Researcher: Which surface of the target does this nanobody cover? The target is the DNA-directed RNA polymerase subunit Rpo7.

Target sequence: MYQIVSVEDEIPVPPEKLNLEVEKAVKESLEEKFEGNINYNIGVILAVIEIEEIKEGFILPGDPSVHYPVKFKLLSWMPRDREIVQGEVVDITEFGAFIRCGALDGLVHISQVIDDYVSYDEKNSQLVGKQTRKILKEGDKVRARIISISFKEQSKLGLTMRQPLLGNLKWLTEEPSKAKTEKRKKKRKGRRKGKSG

Starting nanobody: EVQLQESGGGLVQAGGSLRLSCAASGRLESFLFVGWFRQAPGKEREFVAEIDTSIGIPYYADSVKGRFTISRDNAKNTVYLQMNSLKPEDTAVYYCAATSPSTRHKYYWGQGTQVTVSS

Here is the predicted structure of the unmutated complex.
Amino acid sequence: MYQIVSVEDEIPVPPEKLNLEVEKAVKESLEEKFEGNINYNIGVILAVIEIEEIKEGFILPGDPSVHYPVKFKLLSWMPRDREIVQGEVVDITEFGAFIRCGALDGLVHISQVIDDYVSYDEKNSQLVGKQTRKILKEGDKVRARIISISFKEQSKLGLTMRQPLLGNLKWLTEEPSKAKTEKRKKKRKGRRKGKSG
Amino acid sequence: EVQLQESGGGLVQAGGSLRLSCAASGRLESFLFVGWFRQAPGKEREFVAEIDTSIGIPYYADSVKGRFTISRDNAKNTVYLQMNSLKPEDTAVYYCAATSPSTRHKYYWGQGTQVTVSS
């Protein structure tokens, strides 16, 4: 779930940024501190979107930076159960596939890859559906649903691809047939109406 | 080195139940998954069930869903497989298997326990 979070914090602006206008120096320092980071209470911090207030700066003994109390807004993404995500396969193992979903890691357990018996092909570092012959390898782009969320030692998403319209994006684009093409045309038309509803 | 010891195998009539245990030499929480695979004579080893040791999410092969239940006891460093409504097709050697974050490309394997389901 995407959200806008209001934050009050004290930001140290290092000496090398003091040649800039204060507002620009503060924004750059906030961006360096927050963007791309993960916070348990806020989620994945995507952007510093607005500085609401910069109070008077001050100096602490032994610290060359100027400290500014600031109020600002962040754009964040808090992952939620059942949310659809897209990512890239970064590792293939005997028990499943590791997926990079922005700043978070996800794991698709081998039982959740496709509706097929899946074998691990160690020689080629890939997962293969035995009946469908569908393949998942490192670098493939995937669409998955979140089925669990952990913020313990490593922030981790449990993922499934074993539902309609999920899986390796190559599987959706590599199997056009006259029957499937007709179904895809109907689904595209219905998907546009469904997104509107 | 990780050591896994299975127990609880045996002979049972179709429709019966068995409970397998797998005792690990280390803390269960240090693994990523702990679970069970099985191998019937002349067949490839196949996944049966695993449990994610962080959150406790279980995963099952389609052939055992609704009949088998995996669970864990962290205090005893033990994972259990409760097998109900057993069928002759469930006859196999059952292997405990575990992975960890540091060895995520390899399973550690137990020695196996025989489960035989008679008609």

Modeller: It covers several strands, neighbouring loops and a short helical stretch. Target F95 is surrounded by CDR1 and CDR3, while CDR2 reaches target H109, S148, S150 and K156. Numbering is sequential along each chain, not by an antibody scheme. All structures and binding effects here are predictions from computer-built interfaces, not measurements.

Researcher: What does the binder mutation Y59L do?

Modeller: Predicted affinity decreases sharply. Y59, in CDR2, rests against target H109 and Q112, and with leucine the binder has no reliable placement. The smaller side chain probably cannot replace the ring's broad face. Y59 stays.

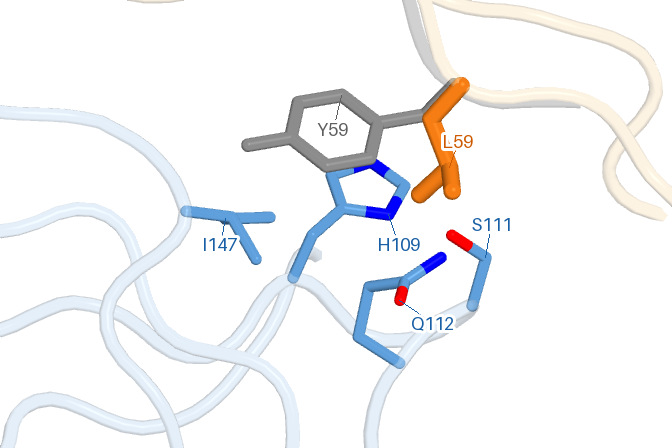
Y59L overlaid on the earlier pose near target H109 and Q112, with the old side chain gray, the new one orange and target residues blue. Dashes in these pictures mark polar contacts in a single prediction; the description keeps to bonds found in a majority of the models.

Researcher: And Y107R, in CDR3?

Modeller: That is a predicted gain. The tyrosine lies against target E94 and F95. Arginine gives up F95 but stays against E94 and forms a salt bridge with it, suggesting that this acidic spot prefers a positive partner. Binder E50 and H105 also gain packing on target H109 and F95, respectively, while salt bridges from binder E44 to target K130 and binder R104 to target D91 disappear. This becomes the best design so far.

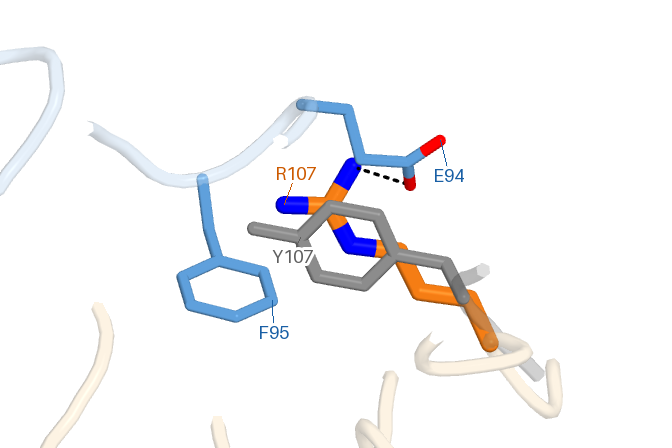
Y107R beside target E94 and F95.

Researcher: How does D52L fare?

Modeller: It is predicted to be severely damaging. D52, in CDR2, forms a salt bridge with target K156, and the leucine variant finds no dependable pose. A likely reason is that the lysine now faces a hydrocarbon with nothing to balance its charge. The aspartate is retained.

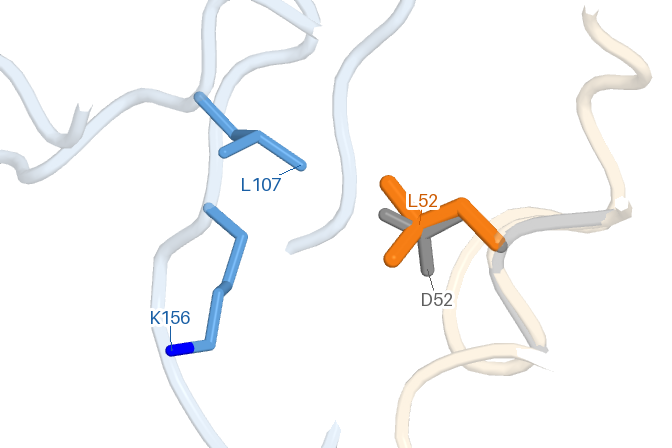
D52L with target L107 and K156.

Researcher: What about L32Y, in CDR1?

Modeller: It comes out behind in the prediction and is dropped. Both leucine and tyrosine touch target F95, but binder H105 loses its own contact there. The larger ring may disturb how the loops share that phenylalanine.

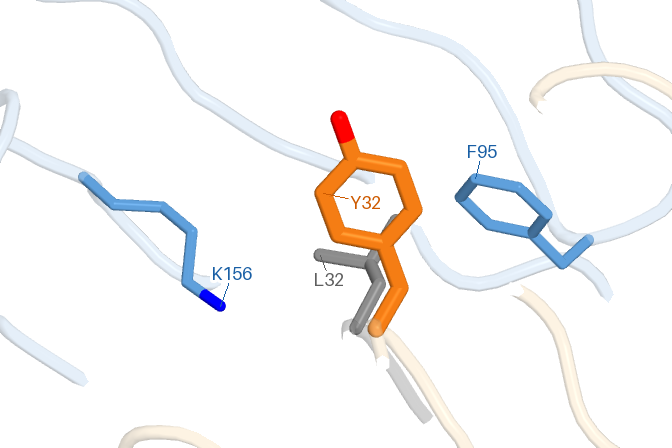
L32Y near target F95 and K156.

Researcher: What happens with Y59Q?

Modeller: The result is a much poorer predicted binder. No trustworthy pose replaces the one with tyrosine against target H109 and Q112. Since neither nonpolar leucine nor polar glutamine substitutes, the aromatic ring itself probably matters, and Y59 again stays.

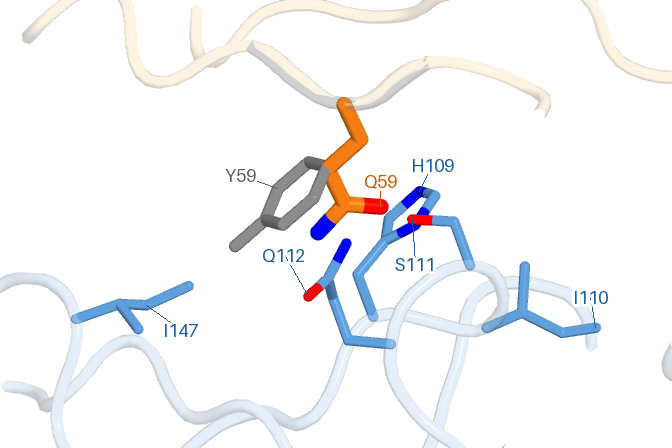
Y59Q superimposed on the earlier pose, by target H109, S111 and Q112.

Researcher: And the pair E50P+T99S?

Modeller: Together they give a predicted loss. Originally E50, in CDR2, hydrogen-bonds to and lies against target H109, while T99, in CDR3, touches target F95. The variant docks differently, with P50 against target Y2 and L75 and S99 only grazing target E35. Proline cannot make the glutamate's hydrogen bond, and serine lacks threonine's methyl group, so either could contribute. Neither is kept.

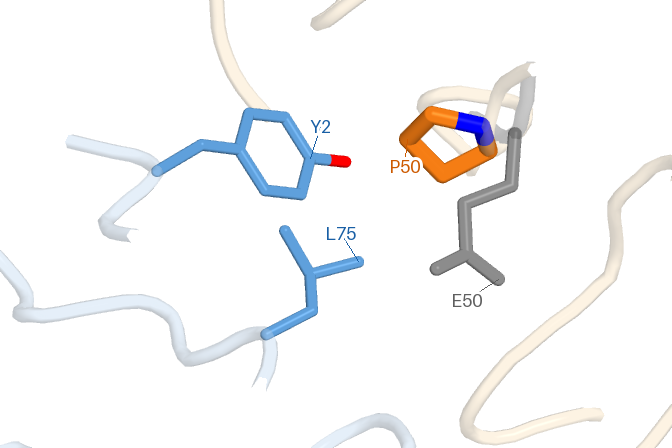
E50P near target Y2 and L75, with the old binder overlaid on the new pose.

Researcher: Where does S54N leave the design?

Modeller: Predicted affinity decreases, so serine stays. S54, in CDR2, hydrogen-bonds to target K156, whereas asparagine merely brushes target K152. Both are polar, but the short hydroxyl seems better placed to meet the lysine that binder D52 also holds.

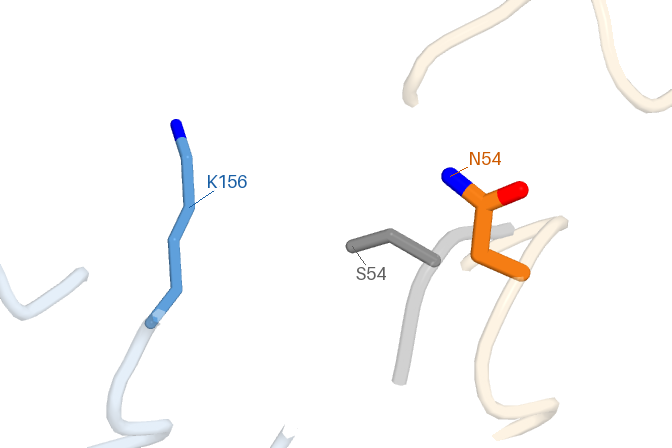
S54N next to target K156.

Researcher: How about H105R, in CDR3?

Modeller: This variant is a poorer predicted binder and is set aside. Histidine sits against target T93 and F95. Arginine keeps T93 and makes a salt bridge to target D91, but leaves F95, and binder R107 loses its packing on target E94. The added charge pair apparently does not repay the lost close fit.

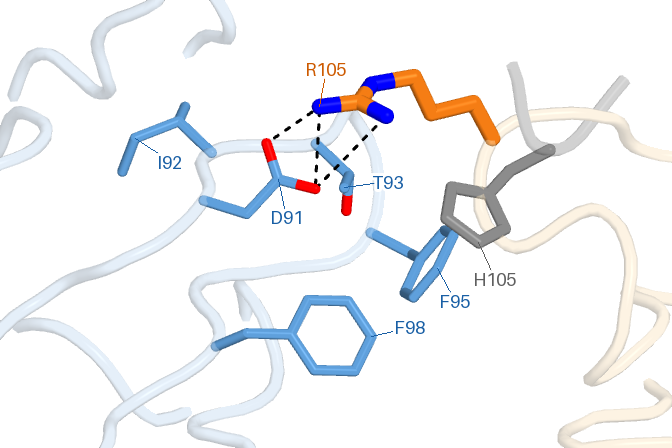
H105R among target D91, T93 and F95.

Researcher: What does F33L+P101K do?

Modeller: The pair is predicted to be advantageous. In CDR1, F33 touches target F95, L107 and H109, and leucine keeps F95 and H109. Binder E50 also loses its packing on H109. Position 101, in CDR3, makes no lasting target contact as either proline or lysine. The contacts do not explain the gain, and neither mutation can take the credit alone. Both enter the best design so far.

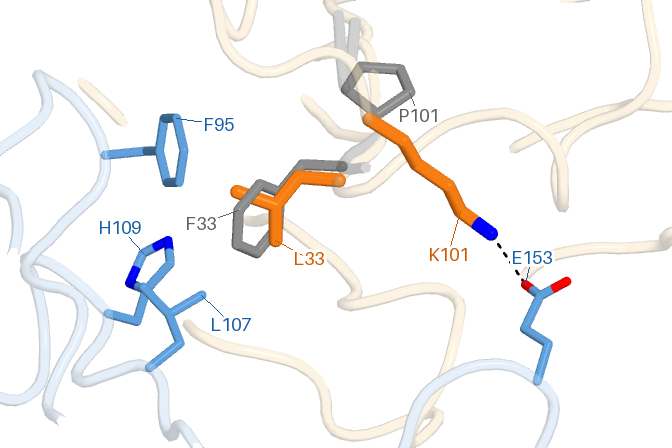
F33L+P101K with target F95, L107, H109 and E153.

Researcher: And L32I+L33F on that background?

Modeller: Predicted affinity goes down. Isoleucine at 32 adds target F98 to the existing F95 contact. Phenylalanine at 33 keeps target F95 and H109 and regains L107, and binder E50 lies against H109 again. Extra contacts need not mean a better fit, though which mutation costs is unresolved. Both leucines remain.

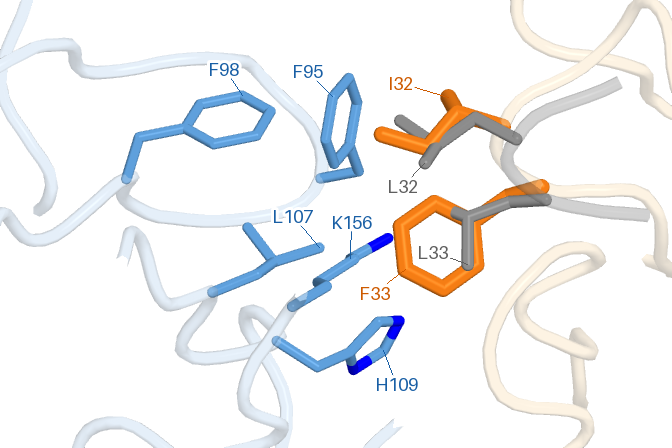
L32I+L33F near target F95, F98, L107 and H109.

Researcher: What does L32Y do now that its neighbour is L33?

Modeller: It falls far behind in the prediction and is discarded. Tyrosine touches target F95 just as leucine does, so the contacts leave the size of the loss unexplained. Losses on both backgrounds suggest that a bulky, hydroxyl-bearing ring suits this position poorly.

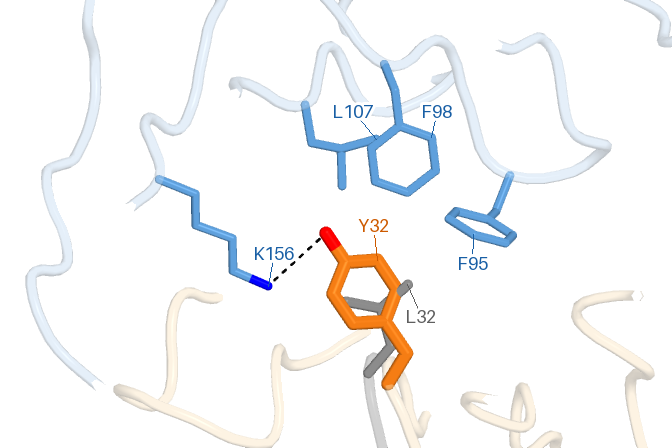
L32Y beside target F95, F98 and K156.

Researcher: What is the effect of R107H?

Modeller: A large predicted loss. Arginine's packing and salt bridge with target E94 give way to a histidine contact with target F95. Elsewhere, binder L32 picks up target F98 and K156, binder E44 regains target K130, and binder I57 leaves target I147. Histidine is shorter and mostly uncharged, so it is probably a poor partner for the glutamate. R107 stays.

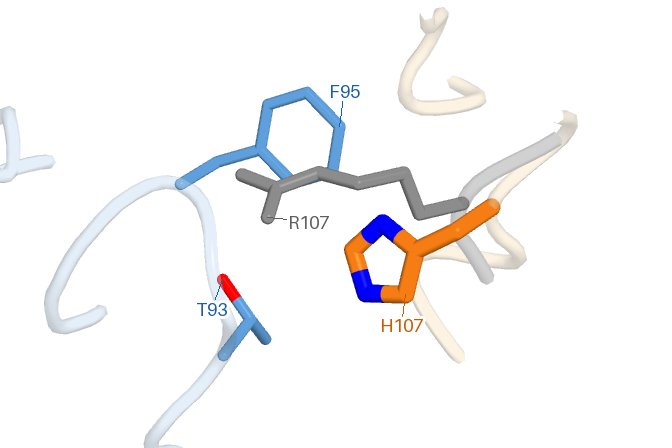
R107H near target T93 and F95, with the old binder overlaid on the new pose.

Researcher: And T99V by itself?

Modeller: It is predicted to be damaging. Valine has nearly threonine's shape and still touches target F95. However, binder H105 loses target F95 and F98 and binder R107 loses packing on target E94, while binder R104 gains F98. The threonine hydroxyl may help arrange CDR3, and T99 is retained.

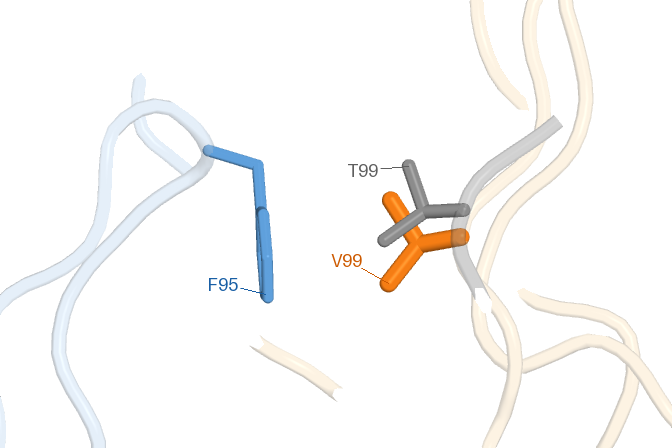
T99V beside target F95.

Researcher: What about I55L, in CDR2?

Modeller: Predicted affinity increases. Isoleucine touches target S148 and S150. Leucine keeps both, extends to I149, K156 and L157, and gains a backbone hydrogen bond to S148. Moving the branch farther from the backbone seems to let the residue settle against these strands. It joins the best design so far.

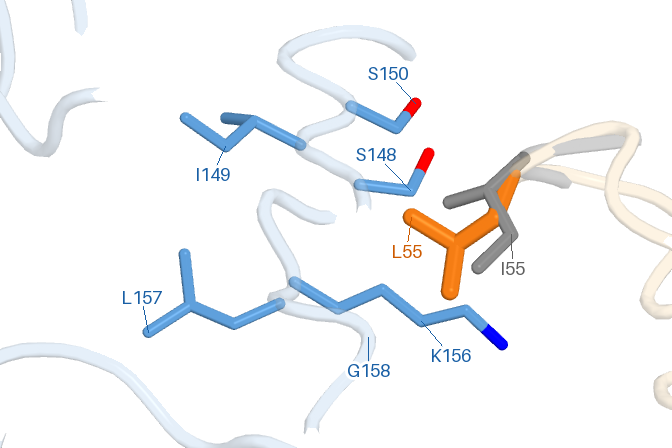
I55L with target S148, I149, S150, K156 and L157.

Researcher: How does R107Q compare?

Modeller: It is a far poorer predicted binder, with no convincing pose. Glutamine can form hydrogen bonds but cannot reproduce arginine's salt bridge to target E94. Alongside tyrosine and histidine, this points to the value of a long, positive side chain, so arginine stays.

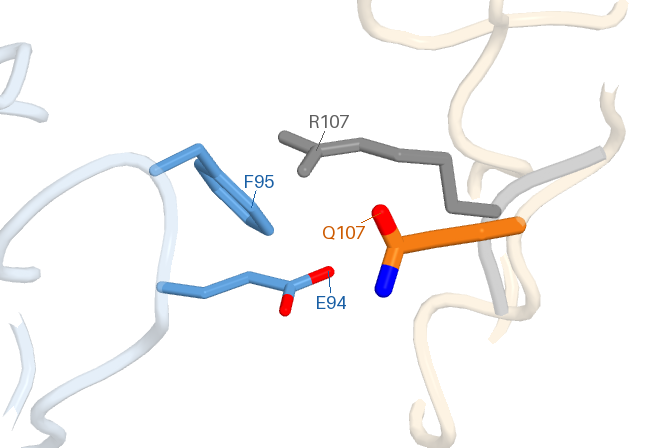
R107Q superimposed on the earlier pose, by target E94 and F95.

Researcher: And I57T, in CDR2?

Modeller: It is predicted to be tolerated, with essentially no change. Isoleucine rests on target I147 and S148, whereas threonine hydrogen-bonds to S148, and binder L55 loses its backbone bond to that serine. The trade appears roughly even, and I57 is kept.

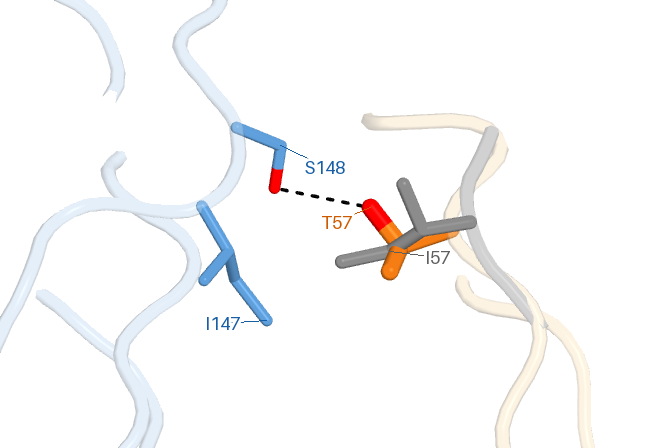
I57T next to target I147 and S148.

Researcher: What comes of T99P+R107H?

Modeller: Predicted affinity drops steeply, and the binder cannot be placed with confidence. The pair replaces both the threonine against target F95 and the arginine paired with target E94. Proline might distort CDR3, but R107H alone already brings a large predicted loss, so proline's share is unknown. Neither is carried forward.

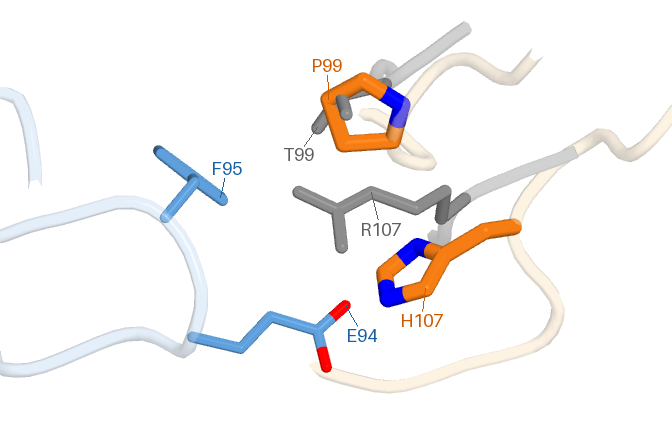
T99P+R107H overlaid on the earlier pose, near target E94 and F95.

Researcher: Which design is best over all the steps?

Modeller: The one carrying F33L+I55L+P101K+Y107R. It comes out far ahead of the start in the prediction, with a confidently modelled interface.

Final nanobody: EVQLQESGGGLVQAGGSLRLSCAASGRLESFLLVGWFRQAPGKEREFVAEIDTSLGIPYYADSVKGRFTISRDNAKNTVYLQMNSLKPEDTAVYYCAATSKSTRHKRYWGQGTQVTVSS

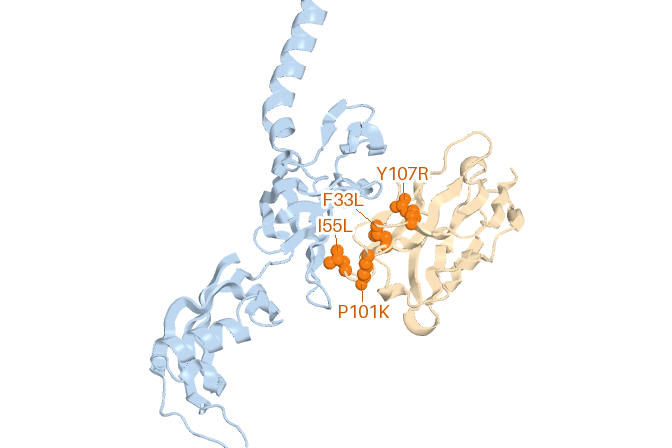
The whole final complex, with the target pale blue, the binder pale orange and side chains that differ from the start as orange spheres.

Researcher: So what does this target want from a binder?

Modeller: The predictions favor a close fit around target F95, supplied by binder L32, L33, T99 and H105, with a long, positive side chain at binder 107 to meet target E94. L33 is supported only together with K101. Around target H109, they favor an aromatic ring at binder 59, with E50 providing a hydrogen bond.

For target K156, they favor an acid at binder 52 and a small hydroxyl at 54. Leucine at binder 55 suits the strands around target S148 and L157, while binder 57 accepts either isoleucine or threonine.

They argue against tyrosine at binder 32, valine at 99, and giving up the ring at 59 or the charges at 52 and 107. They also disfavor trading established packing for a new salt bridge, as arginine at 105 does.